# Substitutions in a minibinder for a double zinc ribbon protein

The target is a double zinc ribbon domain-containing protein from the Bacteroidota/Chlorobiota group.

Target sequence: MSAPSFHTPMLRRLREGWRGVLDLLYPARCLACGDRALEPHLPLCTGCLRRLERADAATVTAALHRFEGLAPACTVGVALWRFDKGGVLQQLQHALKYQNRPAYGLPLGRLMAEACTDAGFPTPDVIVPVPLHRRRYLERGYNQSAWLARGLAERLGVPADATVLTRPVATRSQTHLDADARWQNVQDAFAVTTPQAVSGRQVLLVDDVMTTGATAAAALRTLQAAGAAGTAFVALALAR

Starting binder: SALKALFEAESRVFLDMAKSVMSQLGLDEVYEEFLPLFEKEKAKVADSQDPQEHREFGLDMFALFEQMVIENTQ

The two are predicted to dock like this:
């Protein structure tokens, strides 16, 4: 998707038209509380949005800087919201992840783009979702981070590329699983398949939930090793 | 019931649109792959009494349709 196709504006118009039809037939309700007074194009009402706690702007960057092998001058991060166990965000993330509701990723990705802009992130050249492990993708049928990346891409006006970063399948026998084997699996968590997509470019990595930041840090290191000029990270939620 | 009849009609309108768009783009074979996925997901909600399940199905099927078009037209 290096250039817009003739079909992308048509698909966007069809999507908005179809959503309008569905709104007339089946009035939208807040995913968290069932209220009918939704924010435009969001799966949540104003009240539920106000209950979501914004993540501290510096917390994600500080967490990422604790991992060795990342270039701190070229690494920034933000999360849109703090994870609220038992609350609105957990319900939303559960719908995205386990109830086959990937389309909600688009409006949420637009909000995440605003969080990146508000945090002063460099404008990315490409948006890259954290990939699912191949086995998990076959079980689930979609990558929720890829849908968030599409929403980010639409809002920021830059391409998203879900093919740049992969999670290779570990094939080592468990009979050899010792401390070195576990270290080898961590080192091989991610690979770049298209170095030209990242070399010399500003890359924005996208995931739905960050806990310690280890997954994000591993992916960011792989992108930097492939020659990214700078890397940034955005998550929907910061947990812990 | 009226809700089930509405859902069946809405589903037919969507499939007619999806088939027309994919045919115009030279993606008839992609439509043949899409249709069984659509019918499988439709069966899960066809008897639901909750209009939100029908709404969410409609949104998700459009997202799948859109993804398949993008993947096959680059």
């Amino acid at each position: 998707m290096s250039a817009p196709s003739f079909h992308t504006p048509m698909l966007r118009r069809l999507r908005e038209g179809w959503r309008g039809v569905l709104d007339l037939l089946y009035p939208a309700r807040c995913l968290a509380c069932g209220d009918r007074a939704l924010e435009p194009h969001l799966p949540l009402c104003t009240g539920c949005l106000r209950r979501l706690e914004r993540a501290d702007a510096a917390t994600v960057t500080a967490a990422l800087h604790r991992f060795e092998g990342l270039a701190p001058a070229c690494t920034v991060g933000v999360a849109l919201w703090r994870f609220d166990k038992g609350g609105v965000l957990q319900q939303l993330q559960h719908a995205l992840k386990y109830q086959n509701r990937p389309a909600y990723g688009l409006p949420l990705g637009r909000l995440m783009a605003e969080a990146c802009t508000d945090a002063g992130f460099p404008t990315p050249d490409v948006i890259v979702p954290v990939p699912l492990h191949r086995r998990r993708y076959l079980e689930r049928g979609y990558n929720q981070s890829a849908w968030l990346a599409r929403g980010l891409a639409e809002r920021l006006g830059v391409p998203a590329d879900a093919t740049v970063l992969t999670r290779p399948v570990a094939t080592r026998s468990q009979t050899h699983l010792d401390a070195d084997a576990r270290w080898q699996n961590v080192q091989d968590a991610f690979a770049v398949t298209t170095p030209q997509a990242v070399s010399g470019r500003q890359v924005l990595l996208v995931d739905d939930v960050m806990t310690t930041g280890a997954t994000a840090a591993a992916a960011l290191r792989t992108l930097q090793a492939a020659g990214a000029a700078g890397t940034a990270f955005v998550a929907l939620a910061l947990a812990r | 019931s009226a809700l089930k009849a509405l859902f069946e009609a809405e589903s037919r309108v969507f499939l007619d649109m999806a088939k027309s768009v994919m045919s115009q783009l030279g993606l008839d074979e992609v439509y043949e792959e899409f249709l069984p996925l659509f019918e499988k997901e439709k069966a899960k909600v066809a008897d639901s009494q909750d209009p939100q399940e029908h709404r969410e199905f409609g949104l998700d099927m459009f997202a799948l349709f859109e993804q398949m078009v993008i993947e096959n037209t680059q």

Nothing here is measured; every structure and every effect on binding is a prediction.

## Trial 1

Would the L25→V variant be a stronger or a weaker candidate for binding the target?

Result: Neither; it is predicted to be equivalent. In binder helix 1, valine touches target H7 just as leucine does, so the smaller hydrophobic side chain appears sufficient. The starting design remains the current lead.

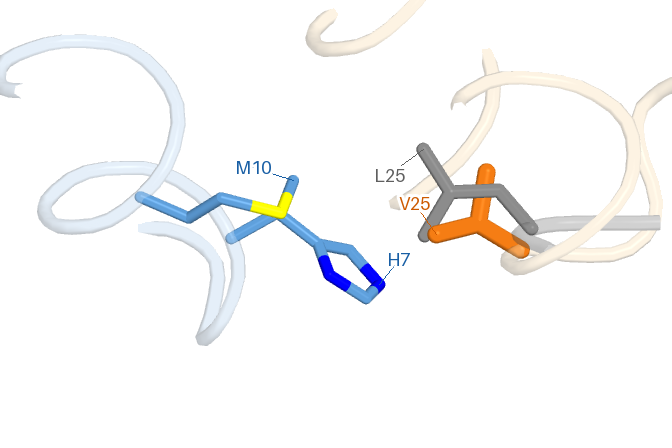
L25→V near target H7 and M10, with the old side chain gray, the new one orange and target residues blue. Each close-up shows one of several predicted models, with close polar atoms joined by dashes; only those that persist from model to model count as bonds in the text.

## Trial 2

Say whether E10→T with G58→F raises predicted binding.

Result: It doesn't; binding is flat. In helix 1, E10 lies against target W18, L22, L25 and Y26 and hydrogen-bonds to Y26, whereas threonine reaches only W18. From helix 3, F58 covers W18, L22 and Y26, perhaps compensating. Neither substitution is kept.

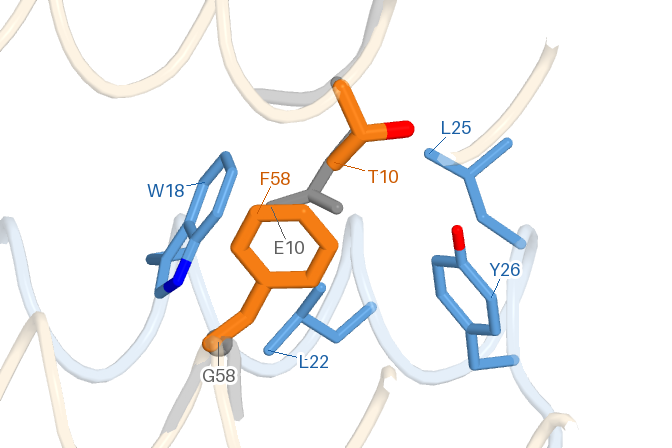
E10→T and G58→F beside target W18, L22, L25 and Y26.

## Trial 3

How would Q52→E, in helix 3, change the modelled interaction with the target?

Result: It would weaken it. Q52 hydrogen-bonds to the backbone of target loop residues P27 and R29 and touches A28. Glutamate retains only the R29 contacts, plausibly because it cannot donate a hydrogen bond as an amide can. Q52 stays.

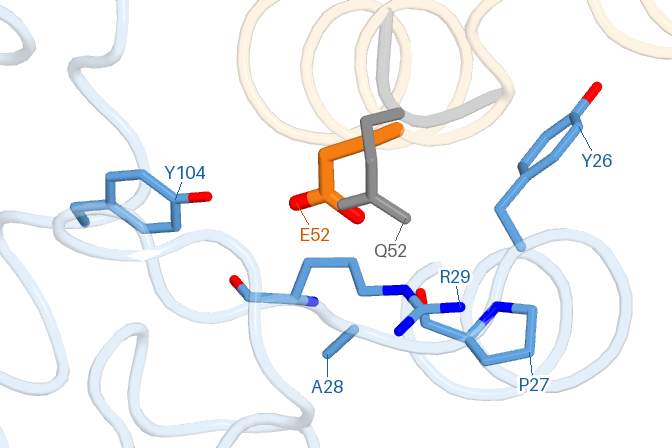
Q52→E at target P27, A28 and R29.

## Trial 4

Is the variant with L6→W, F14→N, R55→Y and D60→S predicted to bind less well than the current lead?

Result: Yes, far less well, and it is discarded. In the lead, helix 1 residues L6 and F14 meet target L25 and W18, while R55 and D60 in helix 3 form salt bridges with target D23 and R101. Removing both charges could be costly, but the variant cannot be placed reliably, so the cause is unresolved.

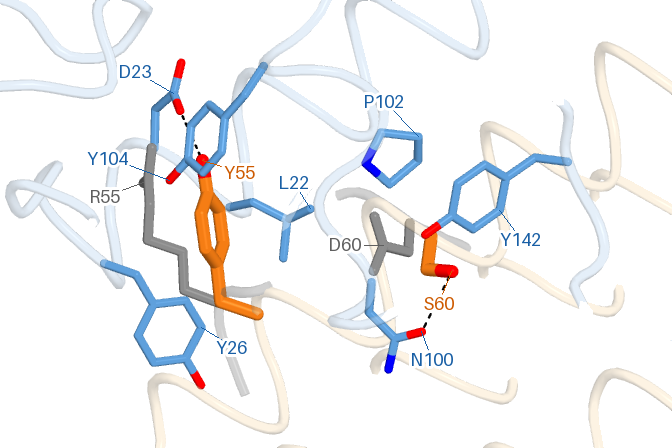
R55→Y and D60→S near target D23, Y26 and P102.

## Trial 5

Would L59→E with D60→E, both in helix 3, make a stronger or a weaker candidate?

Result: Neither; predicted binding seems equivalent. L59 rests on target R19 and L22; glutamate still touches L22 and forms a salt bridge with R19. E60 gives up the bridge to target R101 and meets W147 instead. One bridge may offset the other, and the lead is unchanged.

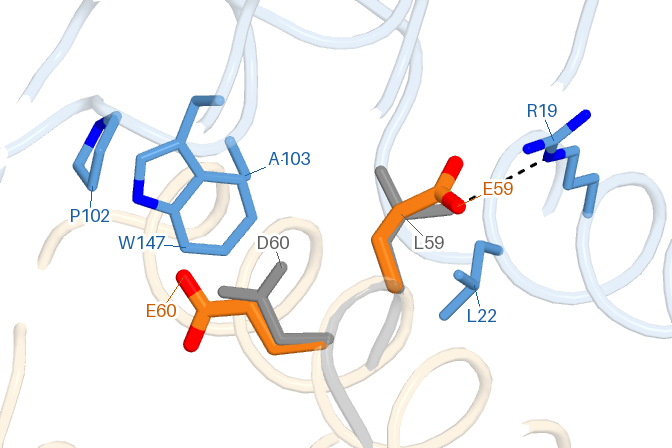
L59→E and D60→E near target R19, L22 and W147, with the old binder laid onto the new pose.

## Trial 6

Say whether combining F14→Y, Q52→L, H54→V and I70→V raises predicted binding.

Result: It doesn't; it lowers it sharply. In the lead, these positions contact target W18, the P27–R29 loop, Y26 and L11, respectively. Leucine cannot make the side-chain hydrogen bonds of Q52, but with no dependable model of the complex, no single substitution can be blamed. All are dropped.

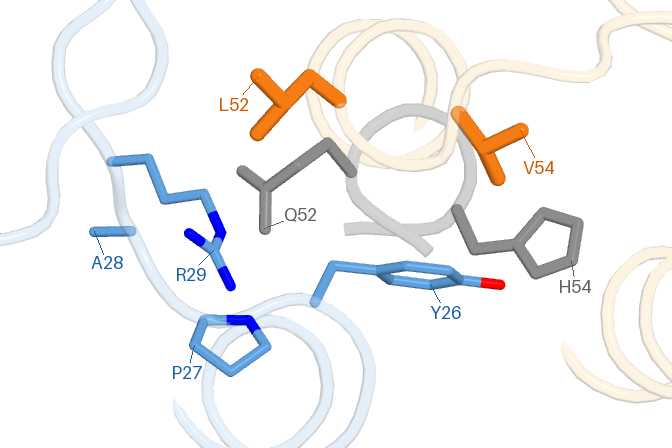
Q52→L and H54→V beside target Y26 through R29.

## Trial 7

How would E10→T alone change the modelled interaction?

Result: It likely wouldn't change it. Threonine keeps target W18 and L25 but loses L22 and Y26, including the hydrogen bond. Those contacts appear dispensable even without F58. E10 stays.

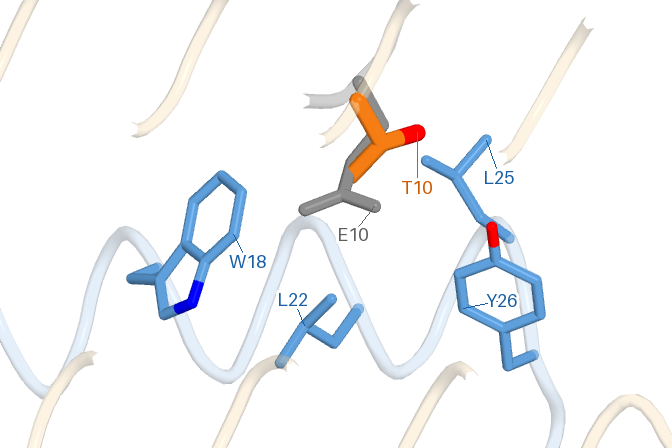
E10→T facing target W18, L22, L25 and Y26.

## Trial 8

Is the A63→V variant predicted to bind less well than the current lead?

Result: No, it binds better in the prediction. In helix 3, alanine touches target A103 and W147, and valine also reaches P102 and L106. Its extra methyl groups probably fill this hydrophobic pocket more fully. This variant becomes the current lead.

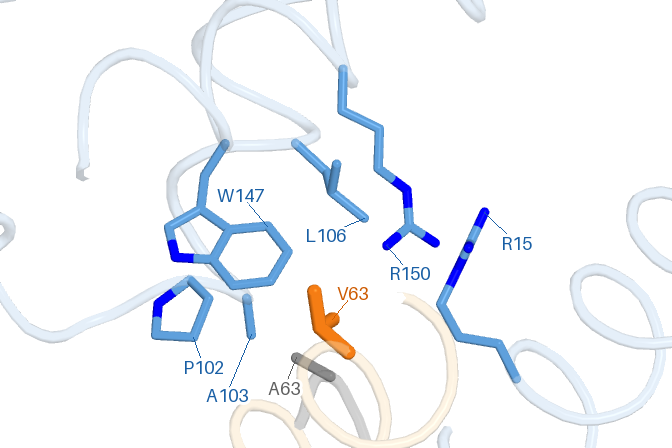
A63→V among target P102, A103, L106 and W147.

## Trial 9

Would I70→W with Q74→I make a stronger or a weaker candidate?

Result: Weaker, the prediction suggests. I70, late in helix 3, sits against target L11. Tryptophan loses that contact and only grazes R150, while binder V63 loses target L106. The terminal residue 74 hardly reaches the target in either form, so the bulky ring is the likelier cause. Neither is kept.

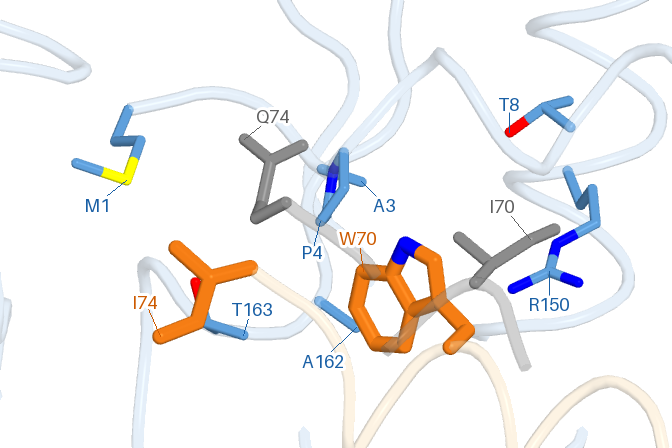
I70→W and Q74→I near target P4 and R150.

## Trial 10

Say whether E33→D with E56→K raises predicted binding.

Result: It doesn't; it lowers it. Shortening E33 in helix 2 removes a salt bridge to target R140. In helix 3, E56 pairs with target R101 and hydrogen-bonds to Y104; lysine loses both bonds and sets a positive charge against R101. Either substitution could be responsible, and both are dropped.

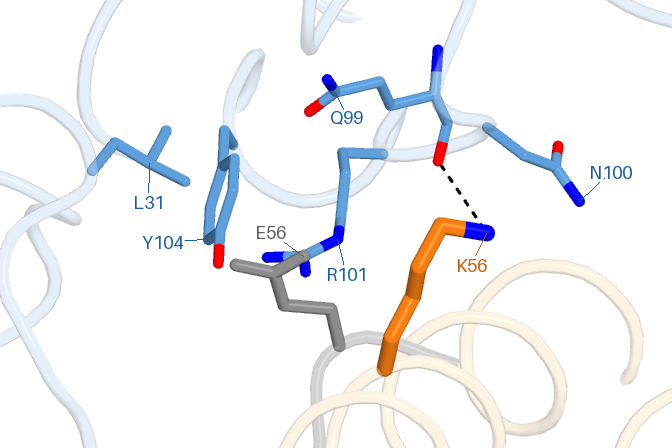
E56→K near target N100, R101 and Y104.

## Trial 11

How would G58→H, L59→E, D60→N and V63→A, all in helix 3, change the modelled interaction?

Result: They would weaken it greatly. H58 covers target W18, L22 and Y26, but E59 leaves R19 and L22 for Y104. N60 trades the R101 salt bridge for backbone hydrogen bonds, and A63 touches only P102. Undoing the gain of trial 8 probably contributes. The lead stands.

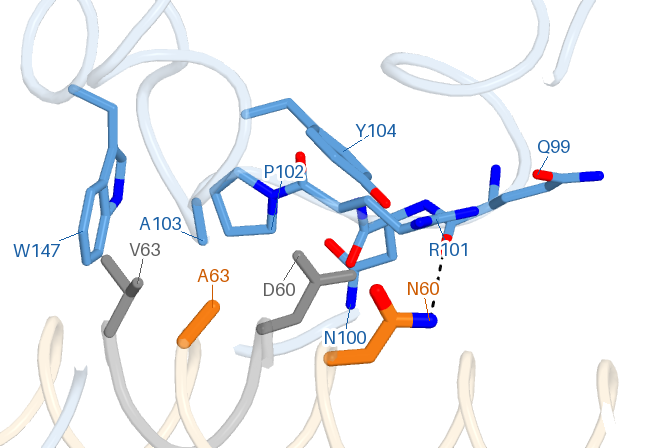
D60→N and V63→A near target R101, P102 and W147.

## Trial 12

Is the variant with E10→V and V63→D predicted to bind less well than the current lead?

Result: Yes, less well. V10 retains only target W18. D63 gains a salt bridge to target R15 but loses P102, A103 and L106. Since position 10 tolerates threonine, the charge at the hydrophobic pocket is the likelier problem. Both are dropped.

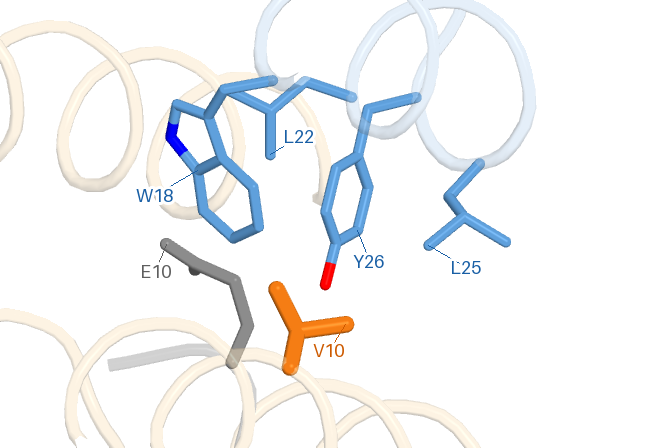
E10→V beside target W18, L22, L25 and Y26.

## Trial 13

Would R55→H with I70→V make a stronger or a weaker candidate?

Result: Much weaker, by prediction. Histidine, shorter and mostly uncharged, reduces the salt bridge with target D23 to a hydrogen bond and exchanges A28 for L22. V70 only brushes target L11. Both positions may need their reach, though the effects cannot be separated. Neither is kept.

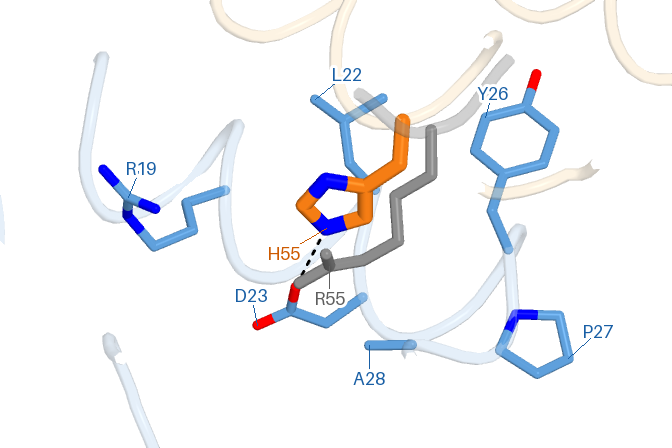
R55→H near target L22, D23 and Y26.

## Trial 14

Say whether E66→L with E71→I, both in helix 3, raises predicted binding.

Result: It doesn't; it lowers it steeply. E66 forms salt bridges with target R15 and R150, and E71 hydrogen-bonds to target Y142. Hydrophobic side chains can do neither, a plausible explanation, although the variant's placement is too uncertain to confirm it. Both glutamates stay.

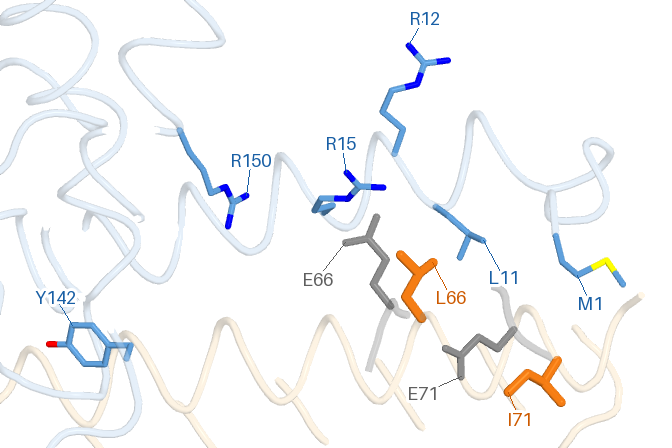
E66→L and E71→I near target R15, Y142 and R150.

## Trial 15

How would D16→N in helix 1 with M68→R in helix 3 change the modelled interaction?

Result: It would strengthen it. Neither position makes lasting contact with the target, before or after, so direct contacts do not explain the gain. Binder L64 does shift from target Y142 to P102 and W147, hinting at an indirect effect. This variant becomes the current lead.

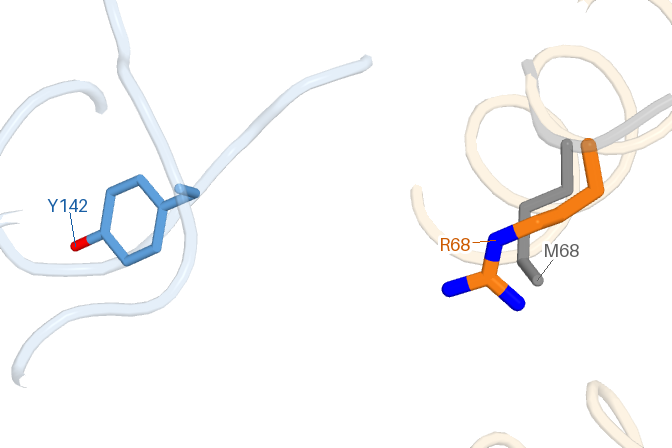
M68→R with target Y142.

## Trial 16

Is the E29→D variant predicted to bind less well than the current lead?

Result: No, about as well. This helix 2 position has no persistent target contact with either acid, so its length probably matters little. E29 stays.

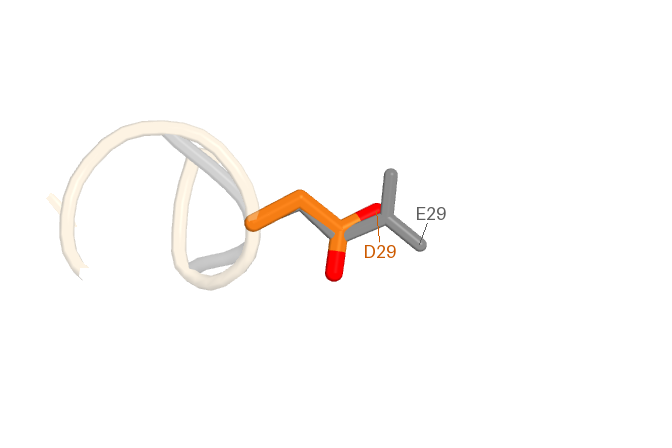
E29→D, with no target residue close enough to be drawn.

## Trial 17

Would F62→V, in helix 3, make a stronger or a weaker candidate?

Result: Neither; the two are predicted to be equivalent. Valine keeps target R15 and W18 but loses L14. Binder V13 now meets W18 as E10 leaves it. The ring seems unnecessary, but the lead is unchanged.

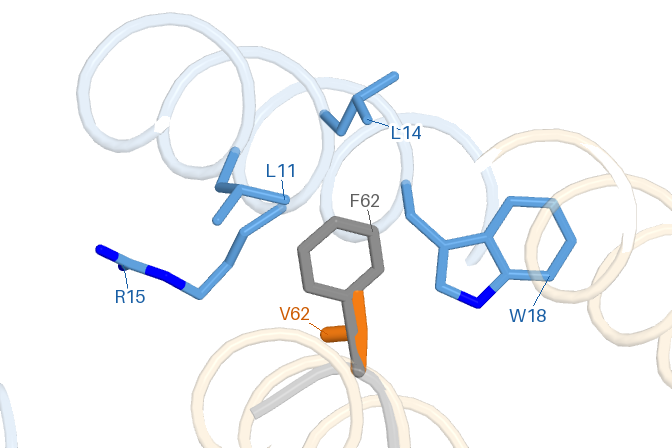
F62→V beside target L14, R15 and W18.

## Trial 18

Say whether combining F7→W, Q52→N, M61→Q and F62→V raises predicted binding.

Result: It does. N52 preserves the hydrogen bond to the backbone of target R29 and adds contact with A28, while binder P51 gains target P27. Position 7 in helix 1 still only skims target Y26, position 61 in helix 3 makes no lasting contact, and V62 again keeps R15 and W18. A closer fit to the loop may help, but no substitution is shown to be responsible. All are carried forward.

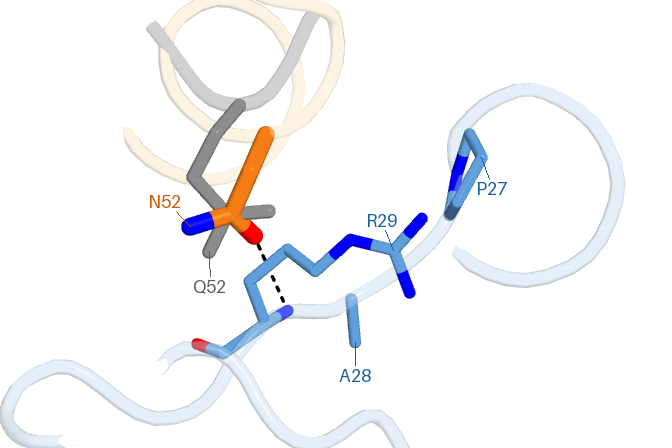
Q52→N against target P27, A28 and R29.

## What this target wants from a binder

The best design is that of trial 18, predicted to bind far better than the start. It carries F7→W, D16→N, Q52→N, M61→Q, F62→V, A63→V and M68→R.

Final binder: SALKALWEAESRVFLNMAKSVMSQLGLDEVYEEFLPLFEKEKAKVADSQDPNEHREFGLDQVVLFEQRVIENTQ

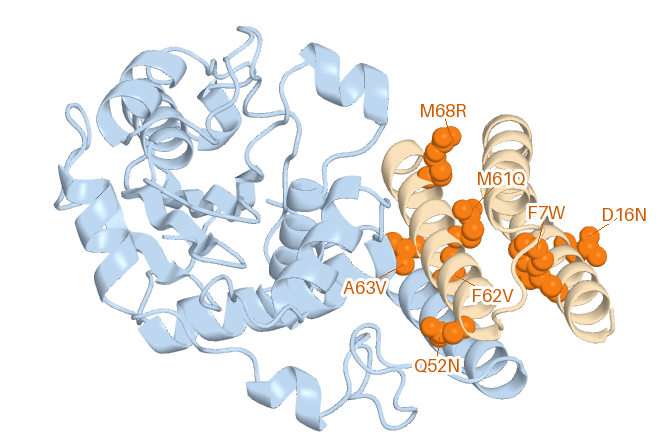
The final complex, with the target pale blue, the binder pale orange and side chains that differ from the start as orange spheres.

Helix 3 carries most of the interface, while helix 1 covers target W18, L25 and Y26. The predictions favor valine at binder position 63, in the pocket of target P102, L106 and W147, the only gain traced to a single substitution. They also favor an amide at 52 for the backbone of target R29.

Less directly, since these positions changed only alongside others, the predictions favor isoleucine at 70 against target L11 and complementary polar groups: R55 for target D23, E56 for the R101 and Y104 region, and E66 for R15 and R150. D60 pairs with target R101, though that bridge can be lost when E59 pairs with R19. Positions 10, 25, 29 and 62 tolerate smaller side chains.

The predictions argue against glutamate at 52 and, more tentatively, against aspartate at 63, lysine at 56, tryptophan or valine at 70, and removing the charge at 55 or 66.